The target was an archaeal prefoldin subunit beta.

Target sequence: MENDKMEIAQQLQIVVGEVQAVRQQIASLNAQVRELEGTIVAVSKQPDDLALHRQMGSILIEVEDREQLMQDLKLTLNQMASAVESMSQREKELVETYDKLKESLEG

Starting nanobody (VHH), numbered sequentially rather than by an antibody scheme: EVQLVESGGGLVQPGGSLTLSCAASGFTLSYYIMAWYRQAPGKKRELVAGILLYIMSDYMDSVKGRFTISRDNAKNSVYLQMNSLRAEDTAVYYCARGSSGDWDDPDDADSWGQGTLVTVSS

In silico complex, binder last:
């Protein structure tokens, strides 16, 4: 009885930590998604006759194909959004685990 | 199961307005790029409007300034507001979920609705 409640309380503490970590990761990914969409907007607004460059390490390389760059950026956006969706599902599962453990502790 | 259900099509006079709705189920809309396409009889399916996750939308030139795409993630729905309708806007309109954001390629969409017919005629 006392050992069972202590074990559930320890499991709760672990799950709370995991929820906090997943929520921080989701927030970080969402910020990156918003920044990427802002980049896509900026690229879409550049005049066709103005050169675009992207940074590759310590050098700048001129972008020759803006349409391909836009496609690549949008693909990356979709991949990052898919990662956010996966992590949001993980958060949902962790919250459900927390609720079940909390009910067991209080019952 | 991913489902997209369009509604709001109908018969309207030139210069009129319609609002199309796309109800999504089986997935959370906020994580997906969405678009409206249309197909007139005997023609290829073409992009009308696309919307990214937060702020960017894009339109084909012939509808720019007349059509507005929007999303309501709380209702899991996408909308197309069509104003100043013209006969050439007559088509079946499809809601689509994109996978890479290459809206010029209909094969980029991984899910389609059944379509809703818009007829612009006197």
């Amino acid at each position: 009885m006392e050992n069972d409640k202590m074990e559930i309380a320890q499991q709760l503490q672990i799950v709370v930590g995991e929820v906090q970590a997943v929520r921080q990761q989701i927030a970080s990914l969402n910020a990156q998604v918003r920044e990427l969409e802002g980049t896509i907007v900026a690229v879409s607004k550049q005049p066709d006759d103005l050169a675009l460059h992207r940074q590759m390490g310590s050098i700048l390389i001129e972008v020759e194909d803006r349409e391909q760059l836009m496609q690549d950026l949008k693909l990356t956006l979709n991949q990052m959004a898919s990662a956010v969706e996966s992590m949001s599902q993980r958060e949902k599962e962790l919250v459900e685990t927390y609720d079940k453990l909390k009910e067991s502790l209080e019952g | 199961e991913v489902q997209l259900v369009e509604s709001g099509g109908g018969l309207v006079q030139p210069g009129g307005s319609l609002t199309l709705s796309c109800a999504a189920s089986g997935f959370t809309l906020s994580y997906y790029i969405m678009a409206w396409y249309r197909q007139a009889p005997g023609k290829k399916r073409e992009l009308v409007a696309g919307i990214l996750l937060y702020i960017m939308s894009d339109y084909m030139d012939s509808v720019k300034g007349r059509f507005t795409i929007s999303r309501d993630n709380a209702k899991n729905s996408v909308y197309l507001q069509m104003n100043s309708l013209r006969a050439e806007d007559t088509a079946v309109y499809y809601c689509a979920r994109g996978s890479s954001g290459d809206w010029d390629d209909p094969d980029d969409a991984d899910s389609w609705g059944q379509g809703t017919l818009v007829t612009v005629s006197s």

The structures and binding effects described here were all predicted by computation, and none was measured.

The first mutant carried Asp58Glu in the binder's CDR2. The starting design could not be placed reliably on the target, so Asp58 had no assignable contacts. The predicted affinity conferred by Asp58Glu exceeded that of the start. Glu58 formed a salt bridge with target Lys74, probably because the extra methylene brought the same negative charge within reach of the lysine. This mutant became the working design.

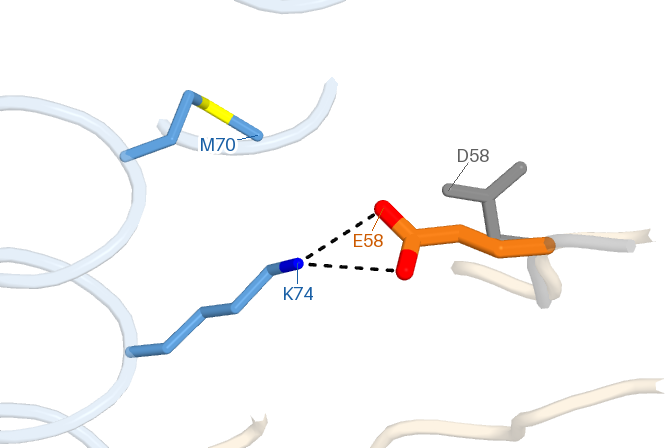
Asp58Glu near target Met70 and Lys74, with the old side chain in gray, the new one in orange and target residues in blue. Throughout, dashed lines are the polar contacts of just the one model drawn; the description keeps to bonds found in a majority of the models.

Leu53Trp changed a CDR2 residue that rested against target Leu77 and hydrogen-bonded through its backbone to target Glu37. Judged against the working design, the mutant's modelled hold on the target was looser. No dependable binding geometry emerged. The indole may have been too bulky for a space that suited leucine, and Leu53 was kept.

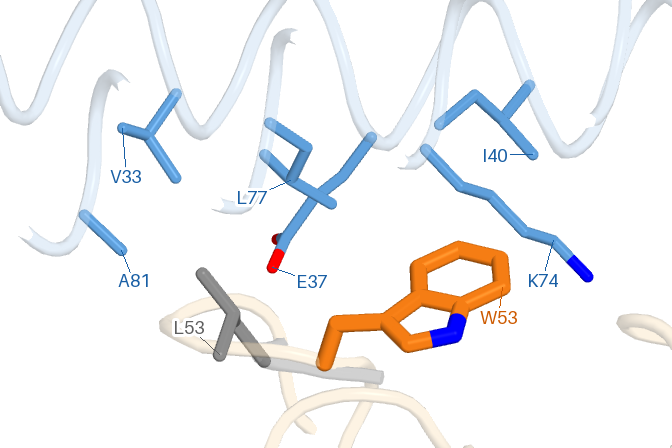
Leu53Trp among target residues including Glu37, Ile40 and Leu77.

In CDR3, Trp103Glu replaced a tryptophan that only grazed target Lys74. Under this mutation, the interface was predicted to become weaker. An acid near a lysine might have formed a salt bridge, but the complex was too uncertain to show one. The large ring perhaps supported the loop or sheltered the lysine's aliphatic stem, and it stayed in the design.

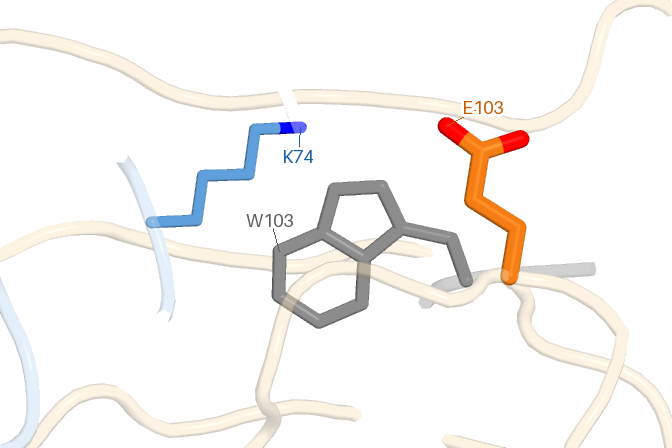
Trp103Glu beside target Lys74.

Leu53Lys put a positive charge in place of the CDR2 leucine that contacted target Leu77 and, through its backbone, Glu37. Introducing it greatly decreased the predicted affinity, and the binder had no well-defined position. Any attraction to Glu37 apparently failed to offset placing a charge against a nonpolar patch. Together with the tryptophan result, this suggested a need for a medium-sized hydrophobic side chain, so leucine remained.

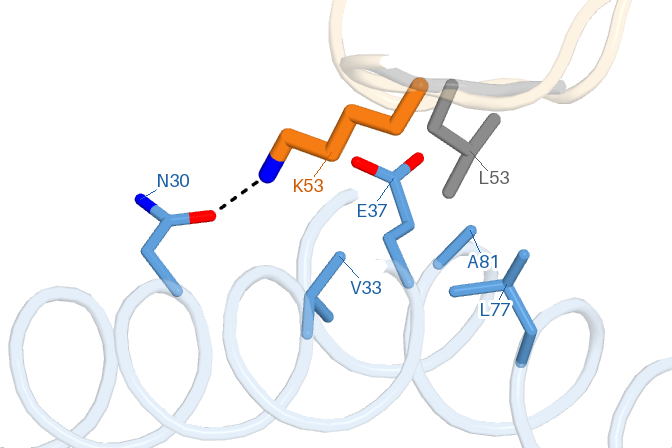
Leu53Lys with target Val33, Glu37, Leu77 and Ala81 nearby.

Tyr31Arg/Ser100Gly altered two loops. Tyr31 in CDR1 lay against target Val84 and Glu85 and hydrogen-bonded to Ser88, while Ser100 in CDR3 brushed target Gln71, Lys74 and Leu75. With both mutations introduced, the nanobody became a much weaker binder in the prediction. Its contacts could not be assigned, and the pair was dropped. Loss of the aromatic packing or added flexibility in CDR3 could have been responsible, but the two were not separated.

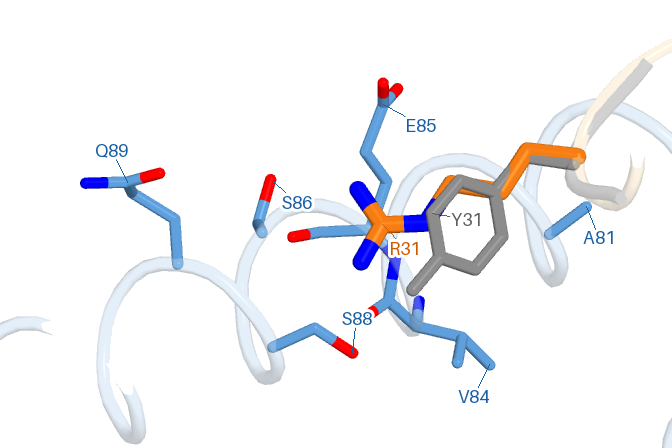
Tyr31Arg laid onto the earlier design's pose, near target Val84, Glu85 and Ser88.

Gly101Val added a branched side chain where the binder's CDR3 skimmed target Gln71 and Lys74. The mutant's computed engagement with the target faded sharply, leaving no trustworthy arrangement of the two chains. Glycine takes little room and permits backbone angles that valine disfavors, and either property may have mattered here. Gly101 was retained.

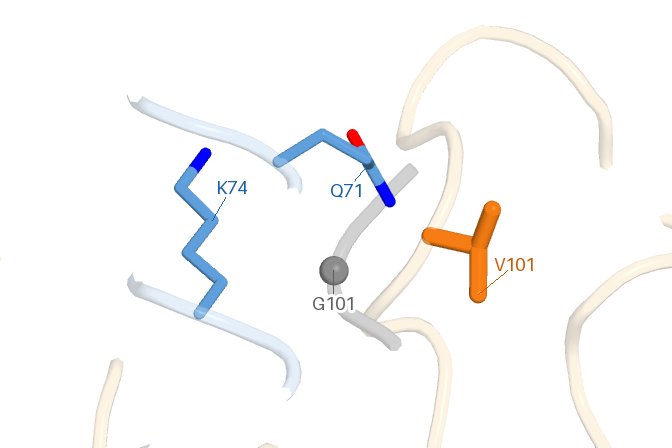
Gly101Val superimposed on the earlier pose, beside target Gln71 and Lys74.

Glu58Leu exchanged the CDR2 acid that paired with target Lys74 for a nonpolar residue. The predicted affinity trailed far behind that of the working design, and the mutant could not be placed with confidence. Leucine cannot form a salt bridge, and the shorter aspartate had also fared less well, so the position seemed to need both charge and reach. Glu58 stayed.

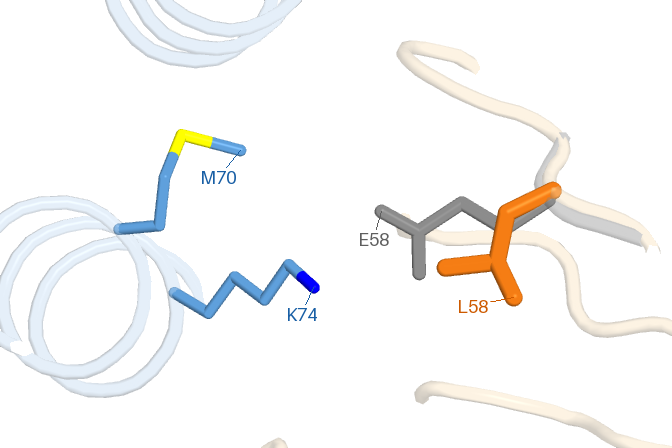
Glu58Leu overlaid on the earlier pose, with target Met70 and Lys74.

Gly101His placed an imidazole at the CDR3 position that lightly contacted target Gln71 and Lys74. Compared with the working design, the modelled grip was far looser. No reliable interface remained to inspect. A polar ring able to hydrogen-bond was no remedy, which fitted a restriction on space or backbone shape, and the mutation was discarded.

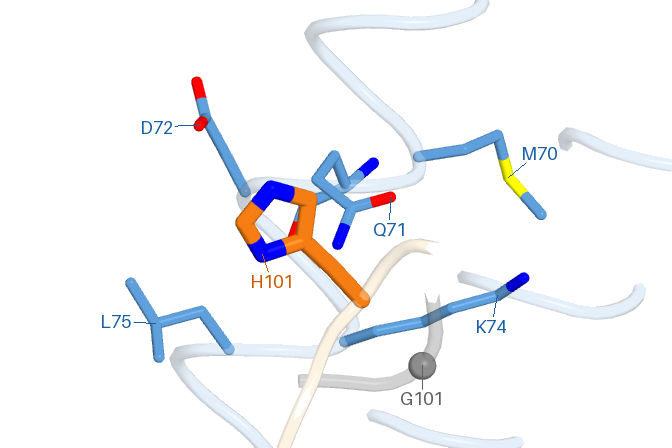
Gly101His laid onto the earlier pose, near target residues including Gln71, Lys74 and Leu75.

Gly101Thr gave the same binder glycine, next to target Gln71 and Lys74, a small hydroxyl-bearing side chain. The computed interface became much weaker, and its geometry was unresolved. Threonine branches like valine but is more polar, so the shared problem was probably the loss of glycine's compactness or freedom. The working design was unchanged.

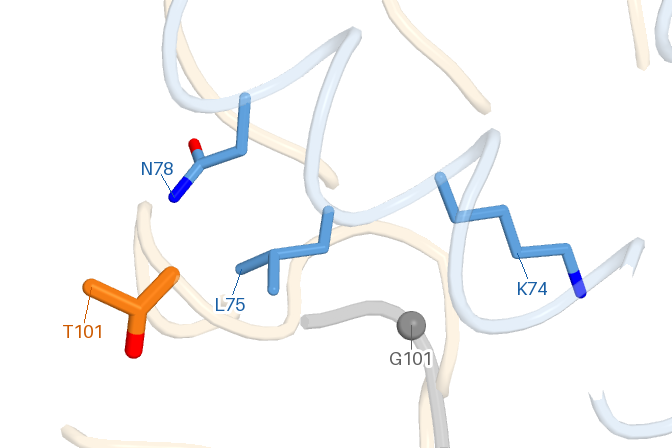
Gly101Thr superimposed on the earlier pose, with target Lys74, Leu75 and Asn78.

Tyr54Gly removed a CDR2 ring that lay across target Val33, Arg34 and Glu37, at a residue whose backbone also hydrogen-bonded to Glu37. The mutation lowered the expected affinity by a large margin and was not kept. The binder no longer had a clear placement, plausibly because the ring had provided a broad contact with the valine and the aliphatic portions of the two charged residues.

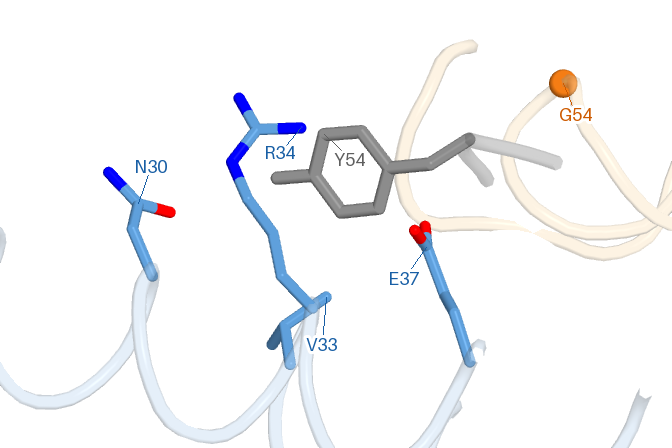
Tyr54Gly facing target Asn30, Val33, Arg34 and Glu37.

Tyr54Gln substituted a flexible amide for the ring that covered target Val33, Arg34 and Glu37. Once it was introduced, the nanobody became a far weaker predicted binder. No new contacts could be trusted. Glutamine offered length and hydrogen-bonding groups, but these seemed a poor substitute for a flat aromatic face, and tyrosine was retained.

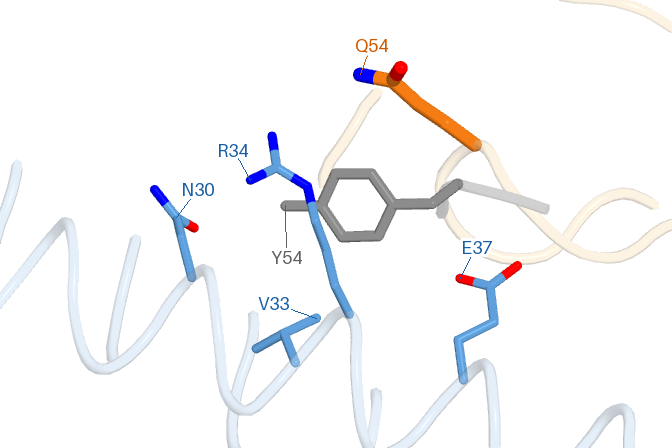
Tyr54Gln overlaid on the earlier pose, near target Val33, Arg34 and Glu37.

Tyr54Glu brought a negative charge to the same spot, where the tyrosine met target Val33, Arg34 and Glu37. Modelled engagement dropped steeply, with no settled binding mode. Although glutamate could in principle pair with Arg34, it gave up the ring's packing and may also have been repelled by Glu37. The mutant was set aside.

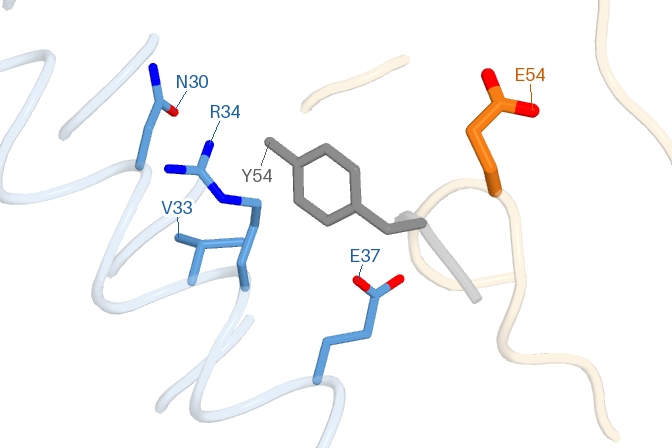
Tyr54Glu with target Asn30, Val33, Arg34 and Glu37.

Tyr54Ala/Asp102Leu trimmed that tyrosine to a methyl group and replaced a CDR3 aspartate that leaned on target Gln71. The affinity predicted for the pair fell far short of the working design's, and the complex was poorly defined. The single mutants at position 54 suggested that losing the ring could have sufficed, but the effect of Leu102 remained unknown. Neither mutation was carried forward.

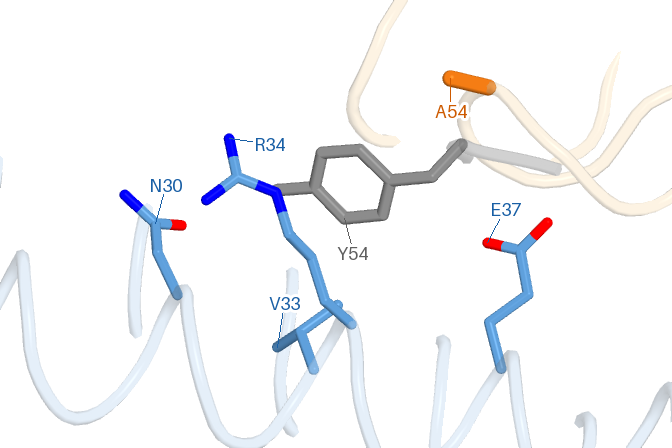
Tyr54Ala laid onto the earlier pose, beside target Val33, Arg34 and Glu37.

Gly98Val changed a residue near the beginning of CDR3 that had no consistent contact with the target. Judged against the working design, the mutant's predicted hold was firmer. Val98 made marginal contact with target Asn78, while binder Ile55 stopped packing against target Glu37. These contacts did not readily explain the gain, though valine may have steadied the loop. The working design now carried Asp58Glu/Gly98Val.

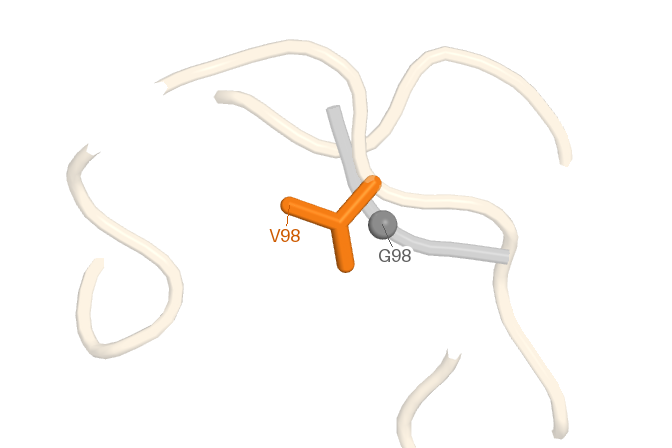
Gly98Val, with no target residue close enough to be drawn.

Ile55Gly removed the side chain of a CDR2 residue whose remaining contact was a backbone hydrogen bond to target Glu37. Under this mutation, the modelled interface became stronger. Gly55 preserved the bond, and neighboring binder Met56 gained packing against Glu37. Shedding a branched side chain possibly let the turn settle more comfortably around the glutamate. Ile55Gly joined the working design.

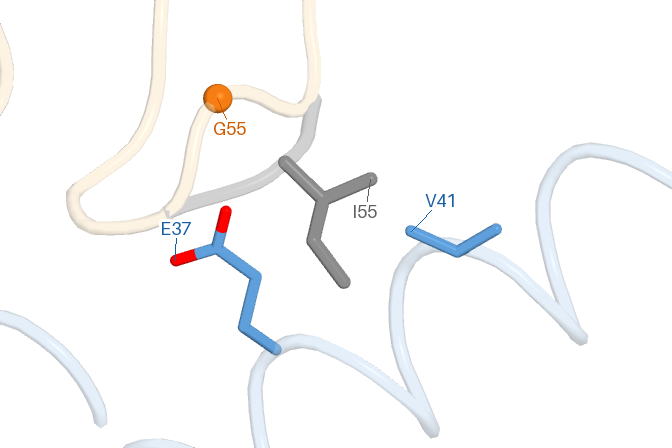
Ile55Gly near target Glu37 and Val41.

Val98Tyr/Ser99Tyr put adjacent aromatic rings into CDR3. Val98 had lightly touched target Asn78, and the backbone of Ser99 had hydrogen-bonded to it. Introducing the pair greatly decreased the computed affinity, and no credible placement was obtained. The rings may have crowded the loop away from the target helix, although neither could be blamed individually. Both were dropped.

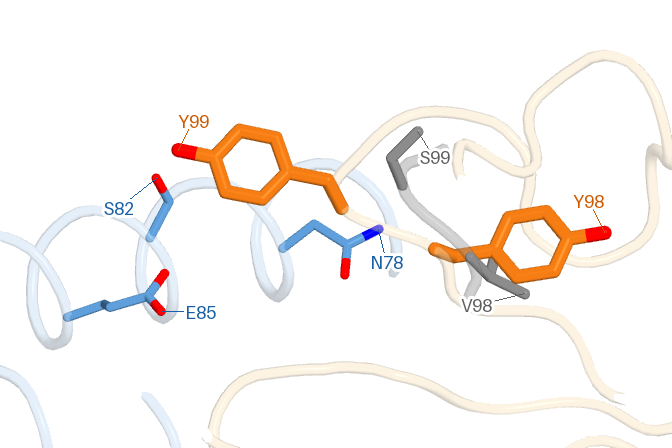
Val98Tyr/Ser99Tyr superimposed on the earlier pose, with target Asn78, Ser82 and Glu85.

Tyr54Gly was then made in the binder containing Gly55 and Val98, where the tyrosine still covered target Val33, Arg34 and Glu37. The nanobody was predicted to become a much weaker binder. This time the contacts could be read, and Gly54 kept its backbone hydrogen bond to Glu37. However, binder Gly55 and Met56 lost theirs, and binder Leu52 lost its packing against target Leu77. The ring therefore appeared to help seat the surrounding loop as well as making its own contacts, and Tyr54 stayed.

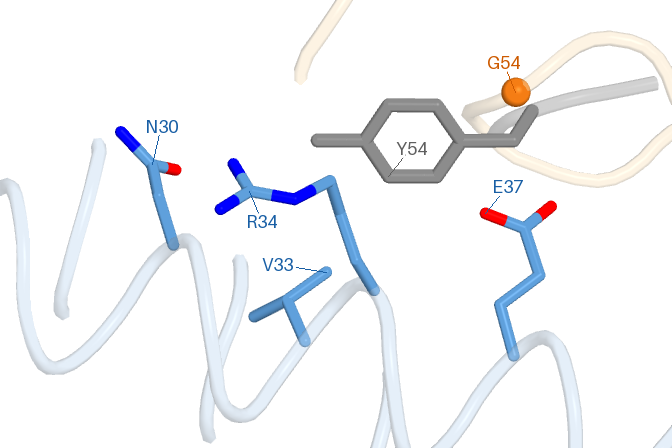
Tyr54Gly beside target Asn30, Val33, Arg34 and Glu37.

Met56Gly/Val98Ser reduced side chains in both CDR2 and CDR3. Met56 had nestled against target Glu37, Ile40 and Val41, with a backbone hydrogen bond to Glu37, and Val98 had grazed target Asn78. The mutant's predicted engagement with the target intensified. Gly56 kept only the backbone bond, and Ser98 had no persistent target contact. Binder Ile33 also lost its packing against target Leu77 and Asn78, and binder Ser100 lost a backbone hydrogen bond to Asn78. These losses did not account for the improvement. A less strained CDR2 turn was one possibility, but neither mutation was tested alone. Both entered the working design.

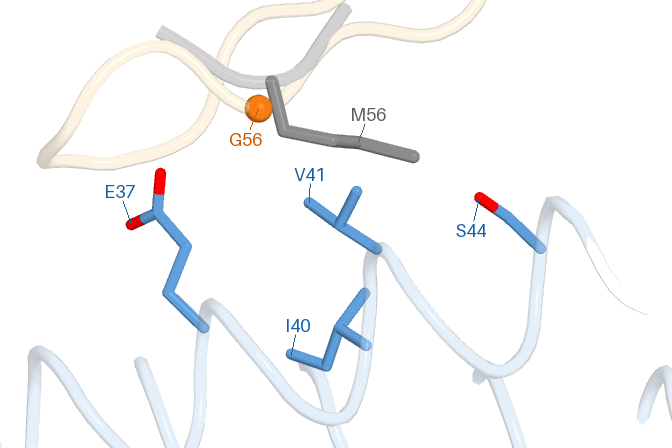
Met56Gly with target Glu37, Ile40, Val41 and Ser44.

Tyr54Asp/Ser100Val replaced the ring lying on target Val33, Arg34 and Glu37, along with a CDR3 serine that now skimmed target Lys74, Leu75 and Asn78. The expected affinity was far below that of the working design, and the binding geometry was uncertain. A short acid at position 54 probably shared glutamate's drawbacks, while the contribution of Val100 could not be separated. The pair was not kept.

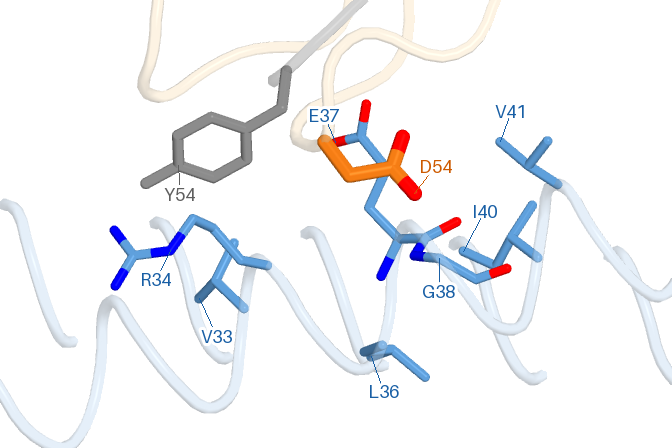
Tyr54Asp overlaid on the earlier pose, among target residues including Val33, Arg34 and Glu37.

The best design of the series carried Ile55Gly/Met56Gly/Asp58Glu/Gly98Ser relative to the start. It was predicted to bind far better than the starting nanobody, with moderate confidence in the modelled interface.

Final sequence: EVQLVESGGGLVQPGGSLTLSCAASGFTLSYYIMAWYRQAPGKKRELVAGILLYGGSEYMDSVKGRFTISRDNAKNSVYLQMNSLRAEDTAVYYCARSSSGDWDDPDDADSWGQGTLVTVSS

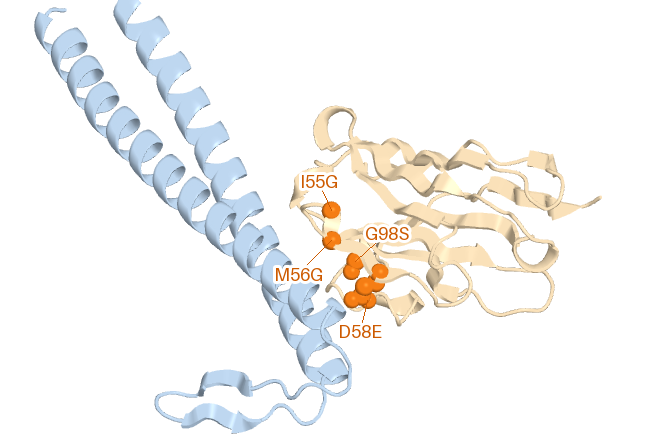
The whole final complex, with the target in pale blue, the binder in pale orange and the side chains that differ from the start as orange spheres.

On this helical site, the predictions favored a binder whose CDR2 presented its backbone, from Leu53 through Gly56, to target Glu37. Around that glutamate they favored aliphatic packing from binder Leu52 against target Ile40 and Leu77, a leucine at position 53 against Leu77, and the tyrosine ring at 54 across target Val33, Arg34 and Glu37. Glycine suited binder position 55 and was accommodated at 56 in combination with Ser98. At binder position 58, glutamate appeared to supply the charge and length needed to reach target Lys74.

In the other loops of the final model, binder Tyr31 met target Val84, Glu85 and Ser88, and binder Tyr32 packed against and hydrogen-bonded to Glu85. The backbone of binder Ser99 bonded to target Asn78, and binder Trp103 rested on target Lys74. The predictions favored keeping glycine at binder position 101 and allowed modest side chains at 98. They disfavored every tested replacement of Tyr54, a bulky ring or positive charge at 53, a shorter acid or leucine at 58, and an acid at 103, as well as the combinations Tyr31Arg/Ser100Gly and Val98Tyr/Ser99Tyr. Trading a packing side chain for a charge was consistently predicted to weaken binding, even where the target offered an opposite charge nearby.